Side-chain replacements in a minibinder against a RiboL-PSP-HEPN protein

The binder covers a mostly helical surface, with a few adjoining loop residues, on a RiboL-PSP-HEPN domain-containing protein from Cyanophyceae. The patch mixes aliphatic and aromatic side chains with polar and positively charged ones.

Target sequence: MKNREVMRAKQKLDNLFEKVNHLPDDNELKAHWARYLCILVSGFIENSVRAIYSQYAKNKAIPNIANFVERKLDDLQNPKMEKILQLTGAFSLQWESNLRKATEGELKDAIDSIVANRNNIAHGQDVGITYATIKDYYEKAFKVIQMIENQCNP

Starting binder, 70 residues: MSREEIVEIFMKAFGLSEDFAETLFSLIFGIPDDRKDAIVSEETFKKEIKKLRDFLKENGFDSSVLDKYL

Predicted starting complex, target first:
């Protein structure tokens, strides 16, 4: 991962996951942290996808159009995997096809589960996601983010 | 207006590569790249070009290249 914005956000999240990891698994605070981490990981996915494509636009277009594309990318909110794939397809049909094949299954399920749980939390619903589960989903989500950067920076 | 006509406008107006002008089309009009035969009404085209021009003005960019399409 070479995108500086994504790496800074990744490092902050990694540090927070490490601090929470040290709590006993039966600790009520660890359950609260797992729900909060779900919100943060959902935001990390959104911000990372936006940052990667914004940088790609800056590399490919003059500043006026690159800034316009960045503004359009601000409309991306809490994307599930299909929304990410549609955005990828606006940049390249080949990238979309390859990313869809590579993410089908566990990677897609991880992103979709993060966003679904985040939406339930935002609507005040009780969510039973555990620390172990959100840590696993976070690692899978980062694999997808890395694939997107590799398409933009082969 | 065809996808090809609008892509050509973006290439000439902004000096974009064909690939990125196609990306810009898809982002503005929400039409997937696999719809090569897509038709955008002149009314819809002008509406979206006005939004782009207004964005350019608000952000201190020269927007005059778009005036002839409005």
């Amino acid at each position: 991962m070479k995108n500086r914005e994504v790496m800074r956000a990744k490092q902050k999240l990694d540090n927070l996951f490490e601090k929470v990891n040290h709590l006993p698994d039966d600790n009520e605070l660890k359950a609260h942290w797992a729900r909060y981490l779900c919100i943060l990981v959902s935001g990390f996915i959104e911000n990372s996808v936006r940052a990667i494509y914004s940088q790609y636009a800056k590399n490919k277009a003059i500043p006026n159009i690159a800034n316009f594309v960045e503004r359009k990318l601000d409309d991306l909110q809490n994307p599930k995997m299909e929304k990410i794939l549609q955005l990828t397809g606006a940049f390249s049909l080949q990238w979309e096809s390859n990313l869809r094949k590579a993410t089908e299954g566990e990677l897609k399920d991880a992103i979709d589960s993060i966003v679904a749980n985040r939406n339930n939390i935002a609507h005040g619903q009780d969510v039973g996601i555990t620390y172990a589960t959100i840590k696993d989903y976070y690692e899978k989500a980062f694999k997808v983010i890395q694939m997107i950067e590799n398409q933009c920076n082969p | 207006m065809s996808r090809e006509e609008i892509v050509e406008i973006f290439m000439k107006a902004f000096g974009l590569s064909e690939d990125f002008a196609e990306t810009l089309f898809s982002l503005i009009f929400g039409i997937p790249d696999d719809r090569k035969d897509a038709i955008v009404s002149e009314e819809t085209f002008k509406k979206e070009i006005k939004k782009l021009r207004d964005f350019l003005k608000e952000n201190g960019f020269d927007s005059s290249v778009l005036d002839k399409y409005l």

All structures and binding effects here are computed rather than measured. Each variant makes replacements in the working design, the best binder so far, and is compared with it.

If binder Phe20 to Ile and Phe55 to Arg are made together, does binding suffer? Yes, predicted binding suffers greatly. Phe20, in helix 2, lies against target Tyr56, Ala57, Lys60, Ala61 and Val69, while binder Phe55, in helix 3, covers target Asn67, Phe68 and Arg71. Without these rings the binder cannot be placed reliably, though neither replacement can be blamed alone.

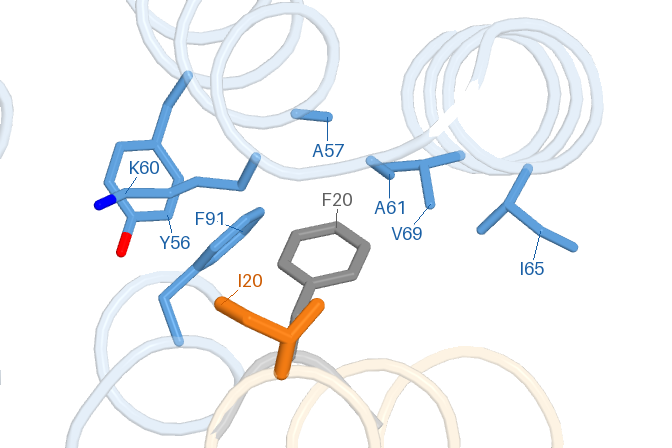
Phe20 to Ile, overlaid on the earlier pose near target Tyr56 and Val69, with the old side chain gray, the new orange and target residues blue. Dashes in these pictures mark polar contacts in a single prediction; the text follows the consensus of the predictions, so the two can differ.

Is Leu16 to Lys expected to raise or lower binding? Lower it sharply, most likely. This loop leucine rests on target Ala61 and Ile65, and the variant has no dependable pose. A charge is probably unwelcome against such nonpolar partners.

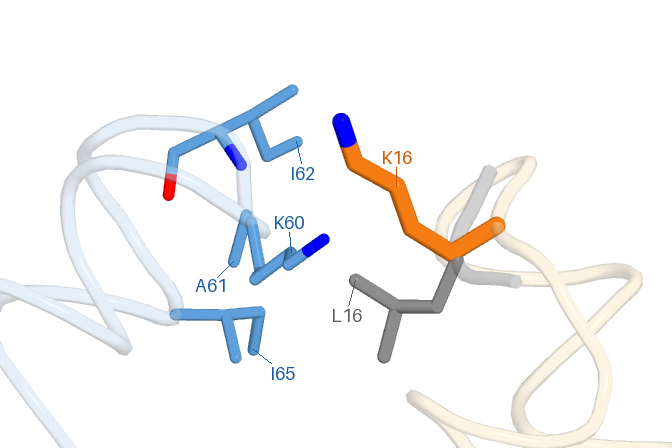
Leu16 to Lys, overlaid on the earlier pose near target Ala61 and Ile65.

After Leu27 to Asp, does binding go down? Yes, predicted binding falls steeply. From helix 2, leucine meets target Val69 and Ala90; with aspartate, the docking becomes uncertain. Burying a carboxylate there would likely strip away its water without compensation.

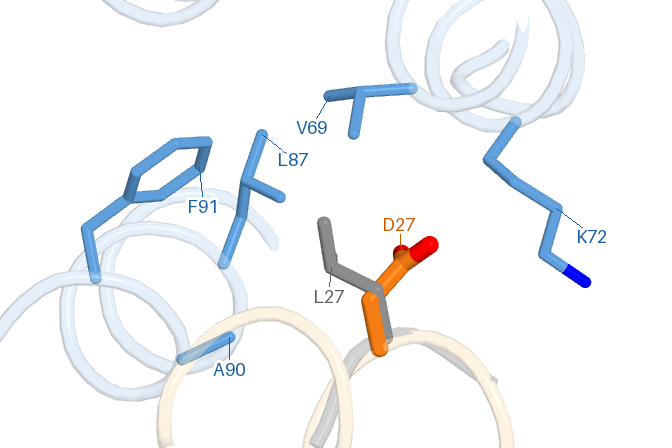
Leu27 to Asp, overlaid on the earlier pose near target Val69 and Ala90.

Is the Leu27 to Trp variant predicted to bind more strongly? No, it appears far weaker, and no convincing complex emerges. Tryptophan is hydrophobic too, so its bulk may be the problem beside target Val69 and Ala90.

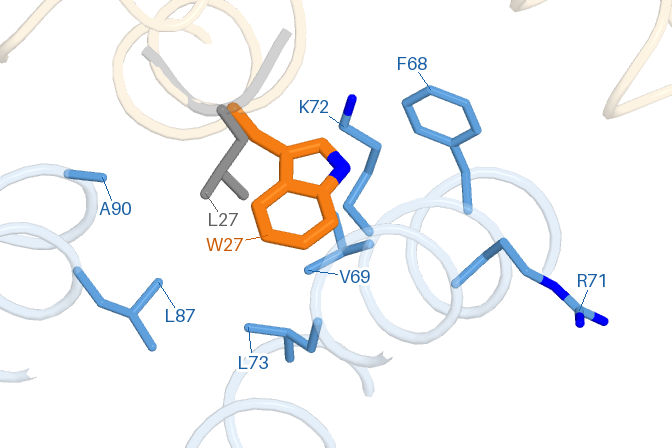
Leu27 to Trp, overlaid on the earlier pose near target Val69, Lys72 and Leu87.

If Leu16 to Thr is made, does binding suffer? Yes, modelled binding suffers badly, and the binder's placement is unresolved. Threonine is shorter and more polar than leucine, and probably covers target Ala61 and Ile65 poorly.

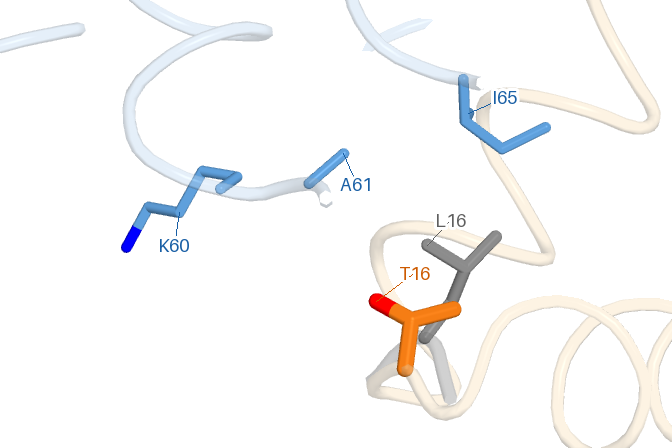
Leu16 to Thr, overlaid on the earlier pose near target Ala61 and Ile65.

Would Phe61 to Tyr be expected to raise or lower binding? Raise it greatly, most likely. In this binder loop, phenylalanine touches target Pro63, Asn64 and Asn67. Tyrosine stays against Asn64 and hydrogen-bonds to Asn67, suggesting that a ring with a polar tip suits this amide-bearing edge. The working design now carries Tyr61.

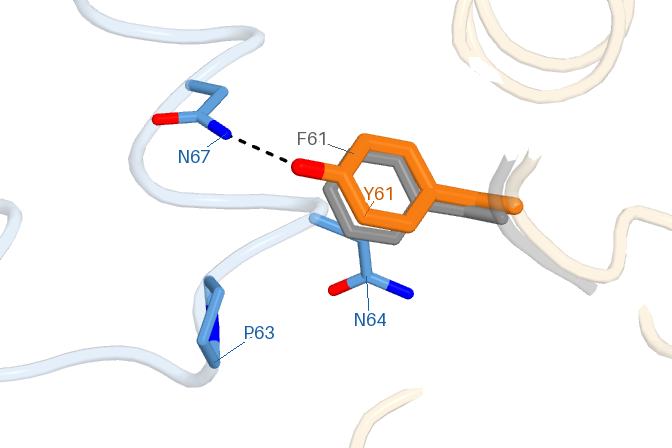
Phe61 to Tyr beside target Pro63, Asn64 and Asn67.

After Phe55 to Trp, does binding drop? Yes, predicted binding drops a long way. The larger ring still meets target Asn67, Phe68 and Arg71, and binder Thr23 gains packing against target Ala90. These contacts do not explain the loss.

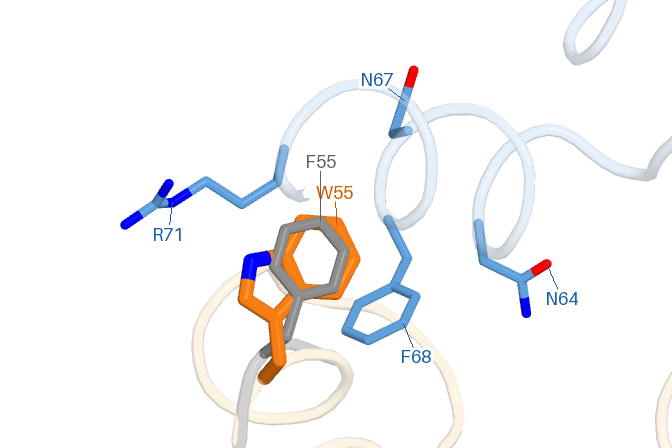
Phe55 to Trp beside target Asn67, Phe68 and Arg71.

Is the variant with Thr23 to Trp and Leu56 to Gln predicted to bind more strongly? No, it appears much weaker. Binder Thr23, in helix 2, touches target Phe91 and hydrogen-bonds to the backbone there and at Ala90; binder Leu56, in helix 3, leans on target Asn64. The variant lacks a trustworthy pose. Crowding by tryptophan or poorer packing by glutamine could be responsible.

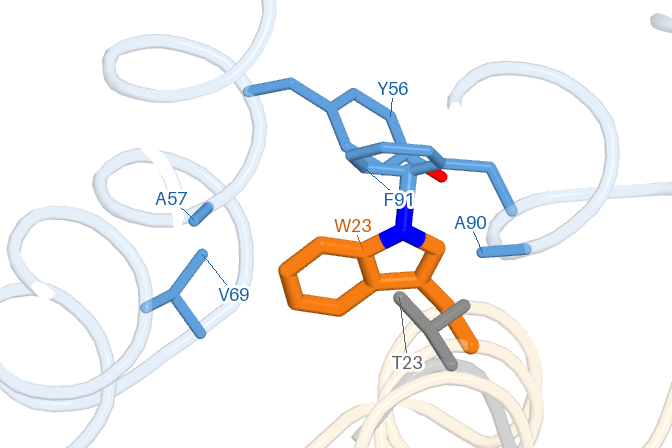
Thr23 to Trp beside target Tyr56, Ala90 and Phe91.

If Asn59 to Glu is made, does binding suffer? No, predicted binding holds about steady. This helix 3 asparagine only grazes target Arg71, whereas glutamate forms a salt bridge with it. The attraction may merely repay the cost of displacing water, and the working design keeps Asn59.

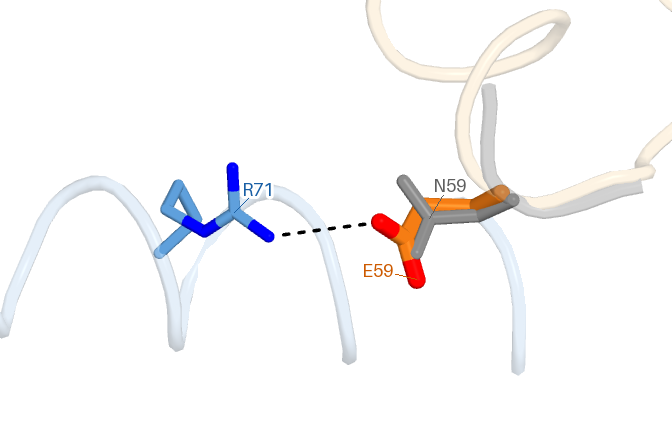
Asn59 to Glu beside target Arg71.

Relative to the working design, are Thr23 to Val and Lys51 to Asp expected to raise or lower binding? Raise it, most likely. Valine gives up threonine's hydrogen bonds to the target backbone but stays against target Phe91. In helix 3, binder Lys51 has no lasting target partner, while aspartate forms a salt bridge with target Arg71. The charge reversal plausibly helps, but neither replacement is tested alone. Both are carried forward.

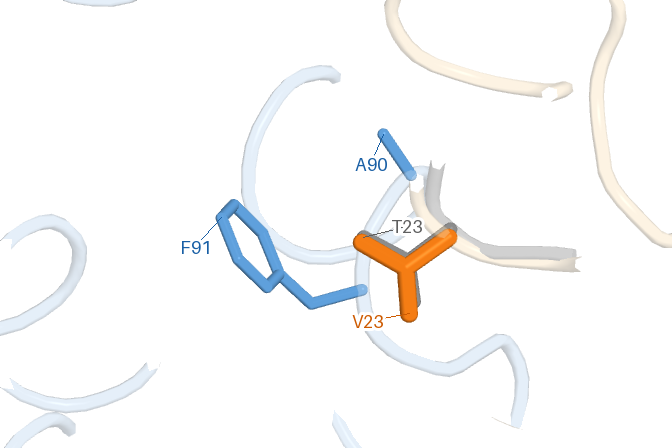
Thr23 to Val beside target Ala90 and Phe91.

After Leu27 to Pro, does binding go down? Yes, computed binding goes far down. Leucine now contacts target Val69, Ala90 and Phe91, and the variant cannot be positioned with confidence. Proline lacks a backbone amide hydrogen and may distort helix 2, besides removing leucine's packing.

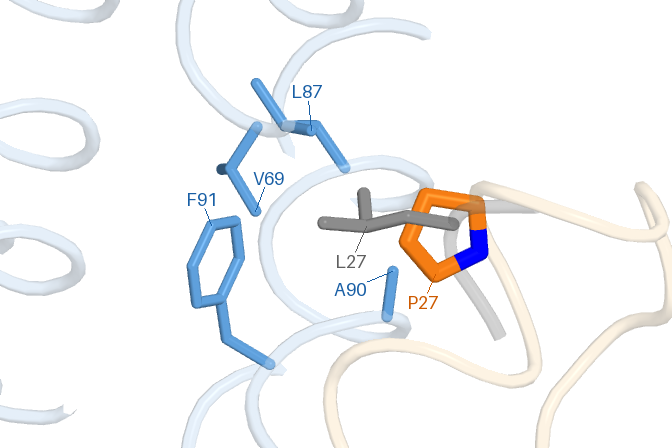
Leu27 to Pro, overlaid on the earlier pose near target Val69, Ala90 and Phe91.

Is the Phe20 to Met variant predicted to bind more strongly? No, it appears to bind more weakly. Methionine retains target Ala57 and Lys60 but loses Tyr56, Ala61 and Val69. A slender, flexible chain seems to fill only part of the ring's place.

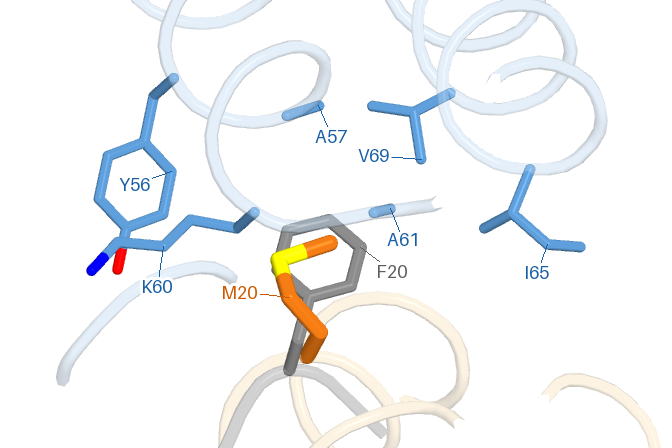
Phe20 to Met among target Tyr56, Ala57, Lys60 and Val69.

If Leu16 to His is made, does binding suffer? Yes, it is predicted to suffer. Histidine keeps the contacts with target Ala61 and Ile65 and adds a hydrogen bond to the backbone of target Ile62. Binder Leu52 also reaches target Ile65, but binder Phe20 loses target Tyr56 and Val69. That disturbed packing may outweigh the gains.

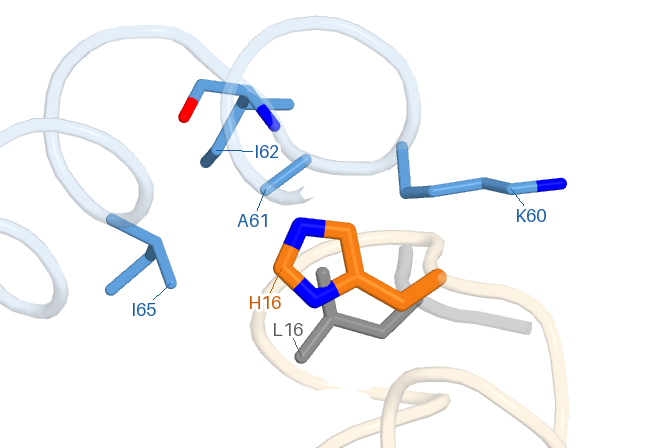
Leu16 to His beside target Ala61, Ile62 and Ile65.

Should Phe20 to Asn be expected to raise or lower binding? Lower it greatly, most likely. Phenylalanine spans the patch between target Tyr56 and Val69, whereas asparagine yields no reliable arrangement. A small polar amide presumably lacks even the partial nonpolar cover that methionine offers.

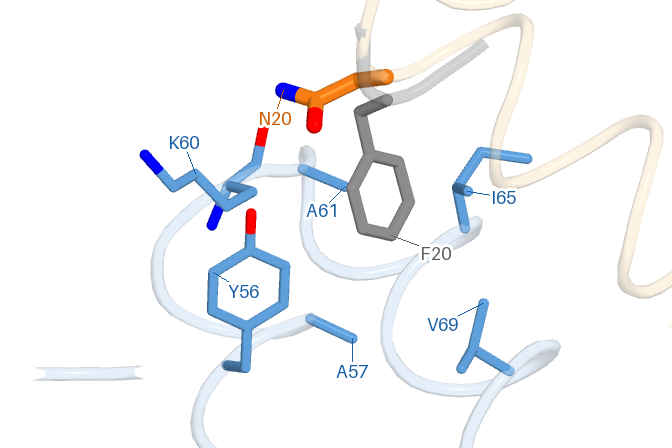
Phe20 to Asn, overlaid on the earlier pose near target Tyr56, Ala61 and Val69.

After Leu27 to Phe, does binding fall? Yes, predicted binding falls sharply. The ring keeps target Val69, Ala90 and Phe91 and adds Lys72, Leu73 and Leu87. Binder Phe20 gains target Ile65, but binder Asp51 loses its salt bridge to target Arg71. The extra bulk may shift the binder, so touching more of the target need not mean fitting better.

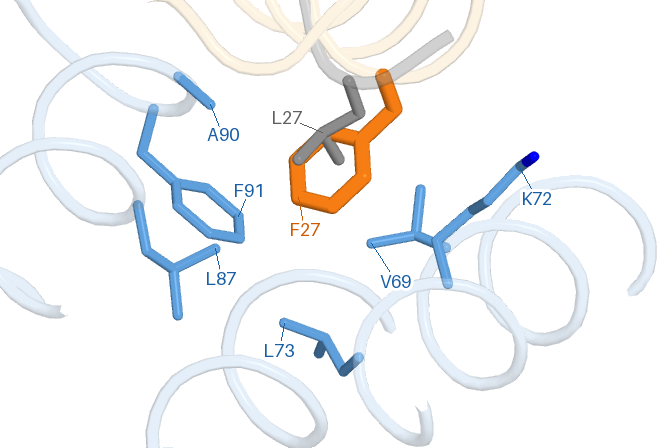
Leu27 to Phe among target Val69, Lys72, Leu73 and Leu87.

Is the variant with Phe14 to Val and Leu52 to Val predicted to bind more strongly? No, it appears far weaker. Binder Phe14, in helix 1, covers target Ile65, and binder Leu52, in helix 3, meets target Phe68. Shortening both leaves the pose in doubt, perhaps by opening gaps in the interface or the binder's core. Their separate effects are unknown.

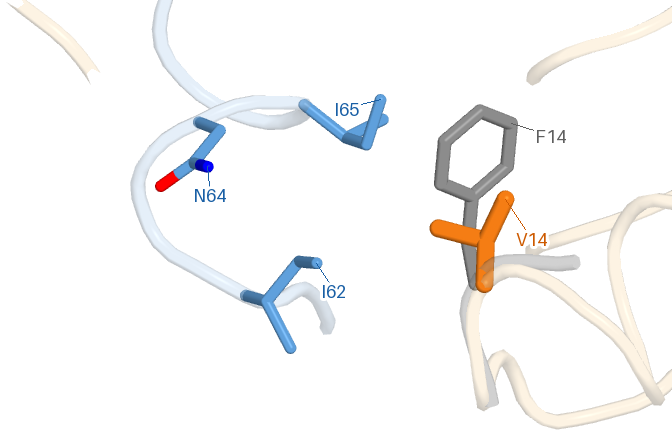
Phe14 to Val beside target Ile62, Asn64 and Ile65.

If Ser26 to Ala and Ser63 to Thr are made, does binding suffer? Yes, modelled binding weakens. Binder position 26, in helix 2, touches target Ala90 with either side chain, and loop position 63 has no persistent target contact either way. Binder Ile31 even gains target Gly89 and Ala90, so the contacts leave the decline unexplained.

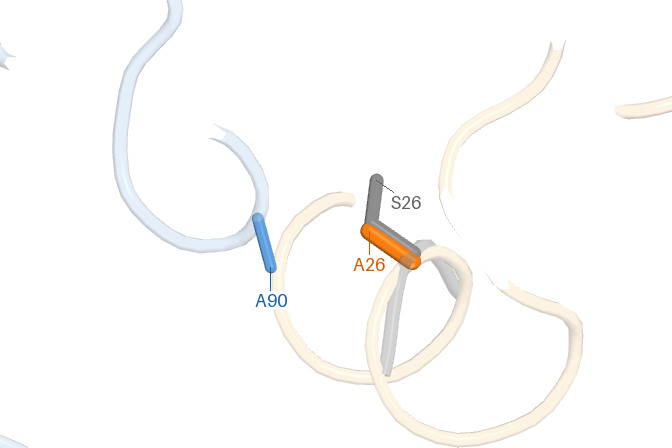
Ser26 to Ala beside target Ala90.

Is Tyr61 to Pro expected to raise or lower binding? Lower it by a wide margin, most likely. Proline merely brushes target Asn64, where tyrosine packs, and the hydrogen bond to target Asn67 disappears. Both losses probably matter, and proline may also reshape the loop.

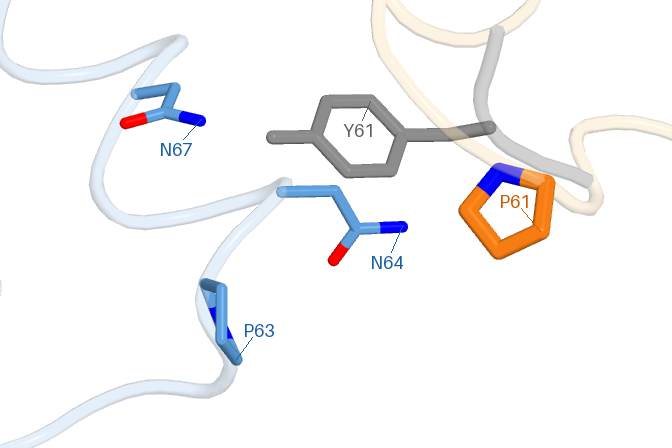
Tyr61 to Pro beside target Pro63, Asn64 and Asn67.

After Asp33 to Arg, does binding go down? No, predicted binding goes up instead. This loop aspartate touches only target Leu93. Arginine lies along target Ala90, Phe91 and Leu93 and hydrogen-bonds to the Phe91 backbone. Its reach and its ability to donate hydrogen bonds probably suit this helix end, and Arg33 joins the working design.

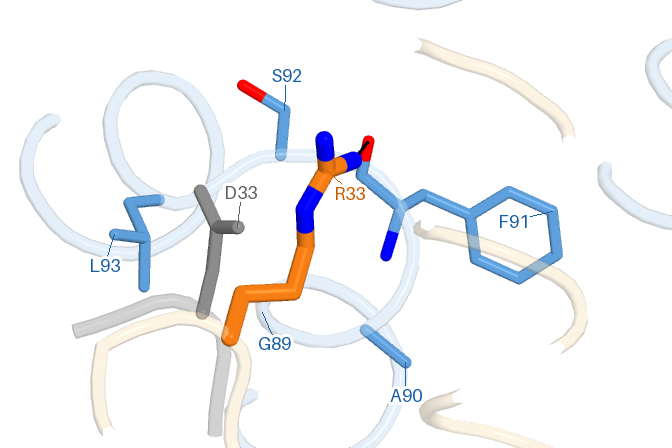
Asp33 to Arg beside target Ala90, Phe91 and Leu93.

The best design overall combines Thr23 to Val, Asp33 to Arg, Lys51 to Asp and Phe61 to Tyr. It has a confidently modelled interface and is predicted to bind far better than the start.

Final sequence: MSREEIVEIFMKAFGLSEDFAEVLFSLIFGIPRDRKDAIVSEETFKKEIKDLRDFLKENGYDSSVLDKYL

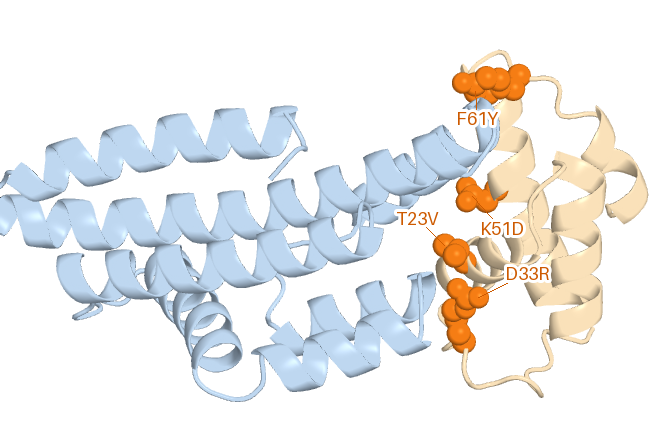
The whole final complex, with the target pale blue, the binder pale orange and side chains that differ from the start as orange spheres.

The predictions favor a closely fitted nonpolar center over target Ala61, Ile65, Phe68, Val69, Ala90 and Phe91. On the binder, that means leucine at 16 and 27 and phenylalanine at 20 and 55. Binder Phe14, Leu52 and Leu56 also pack against the target, though the evidence for keeping them comes only from paired replacements. Binder Leu24 and Ile28 contact the center but are untested.

Around that center, the predictions favor tyrosine at binder position 61 to pair with target Asn67, and arginine at 33 to reach the backbone of target Phe91. They also favor aspartate at binder position 51, facing target Arg71, in combination with valine at 23.

They disfavor charged or polar side chains at binder positions 16, 20 and 27, a slimmer chain at 20, bulkier ones at 27 and 55, and proline at 27 or 61. A new hydrogen bond or salt bridge does not guarantee better predicted binding, and seems most useful when the central packing stays intact.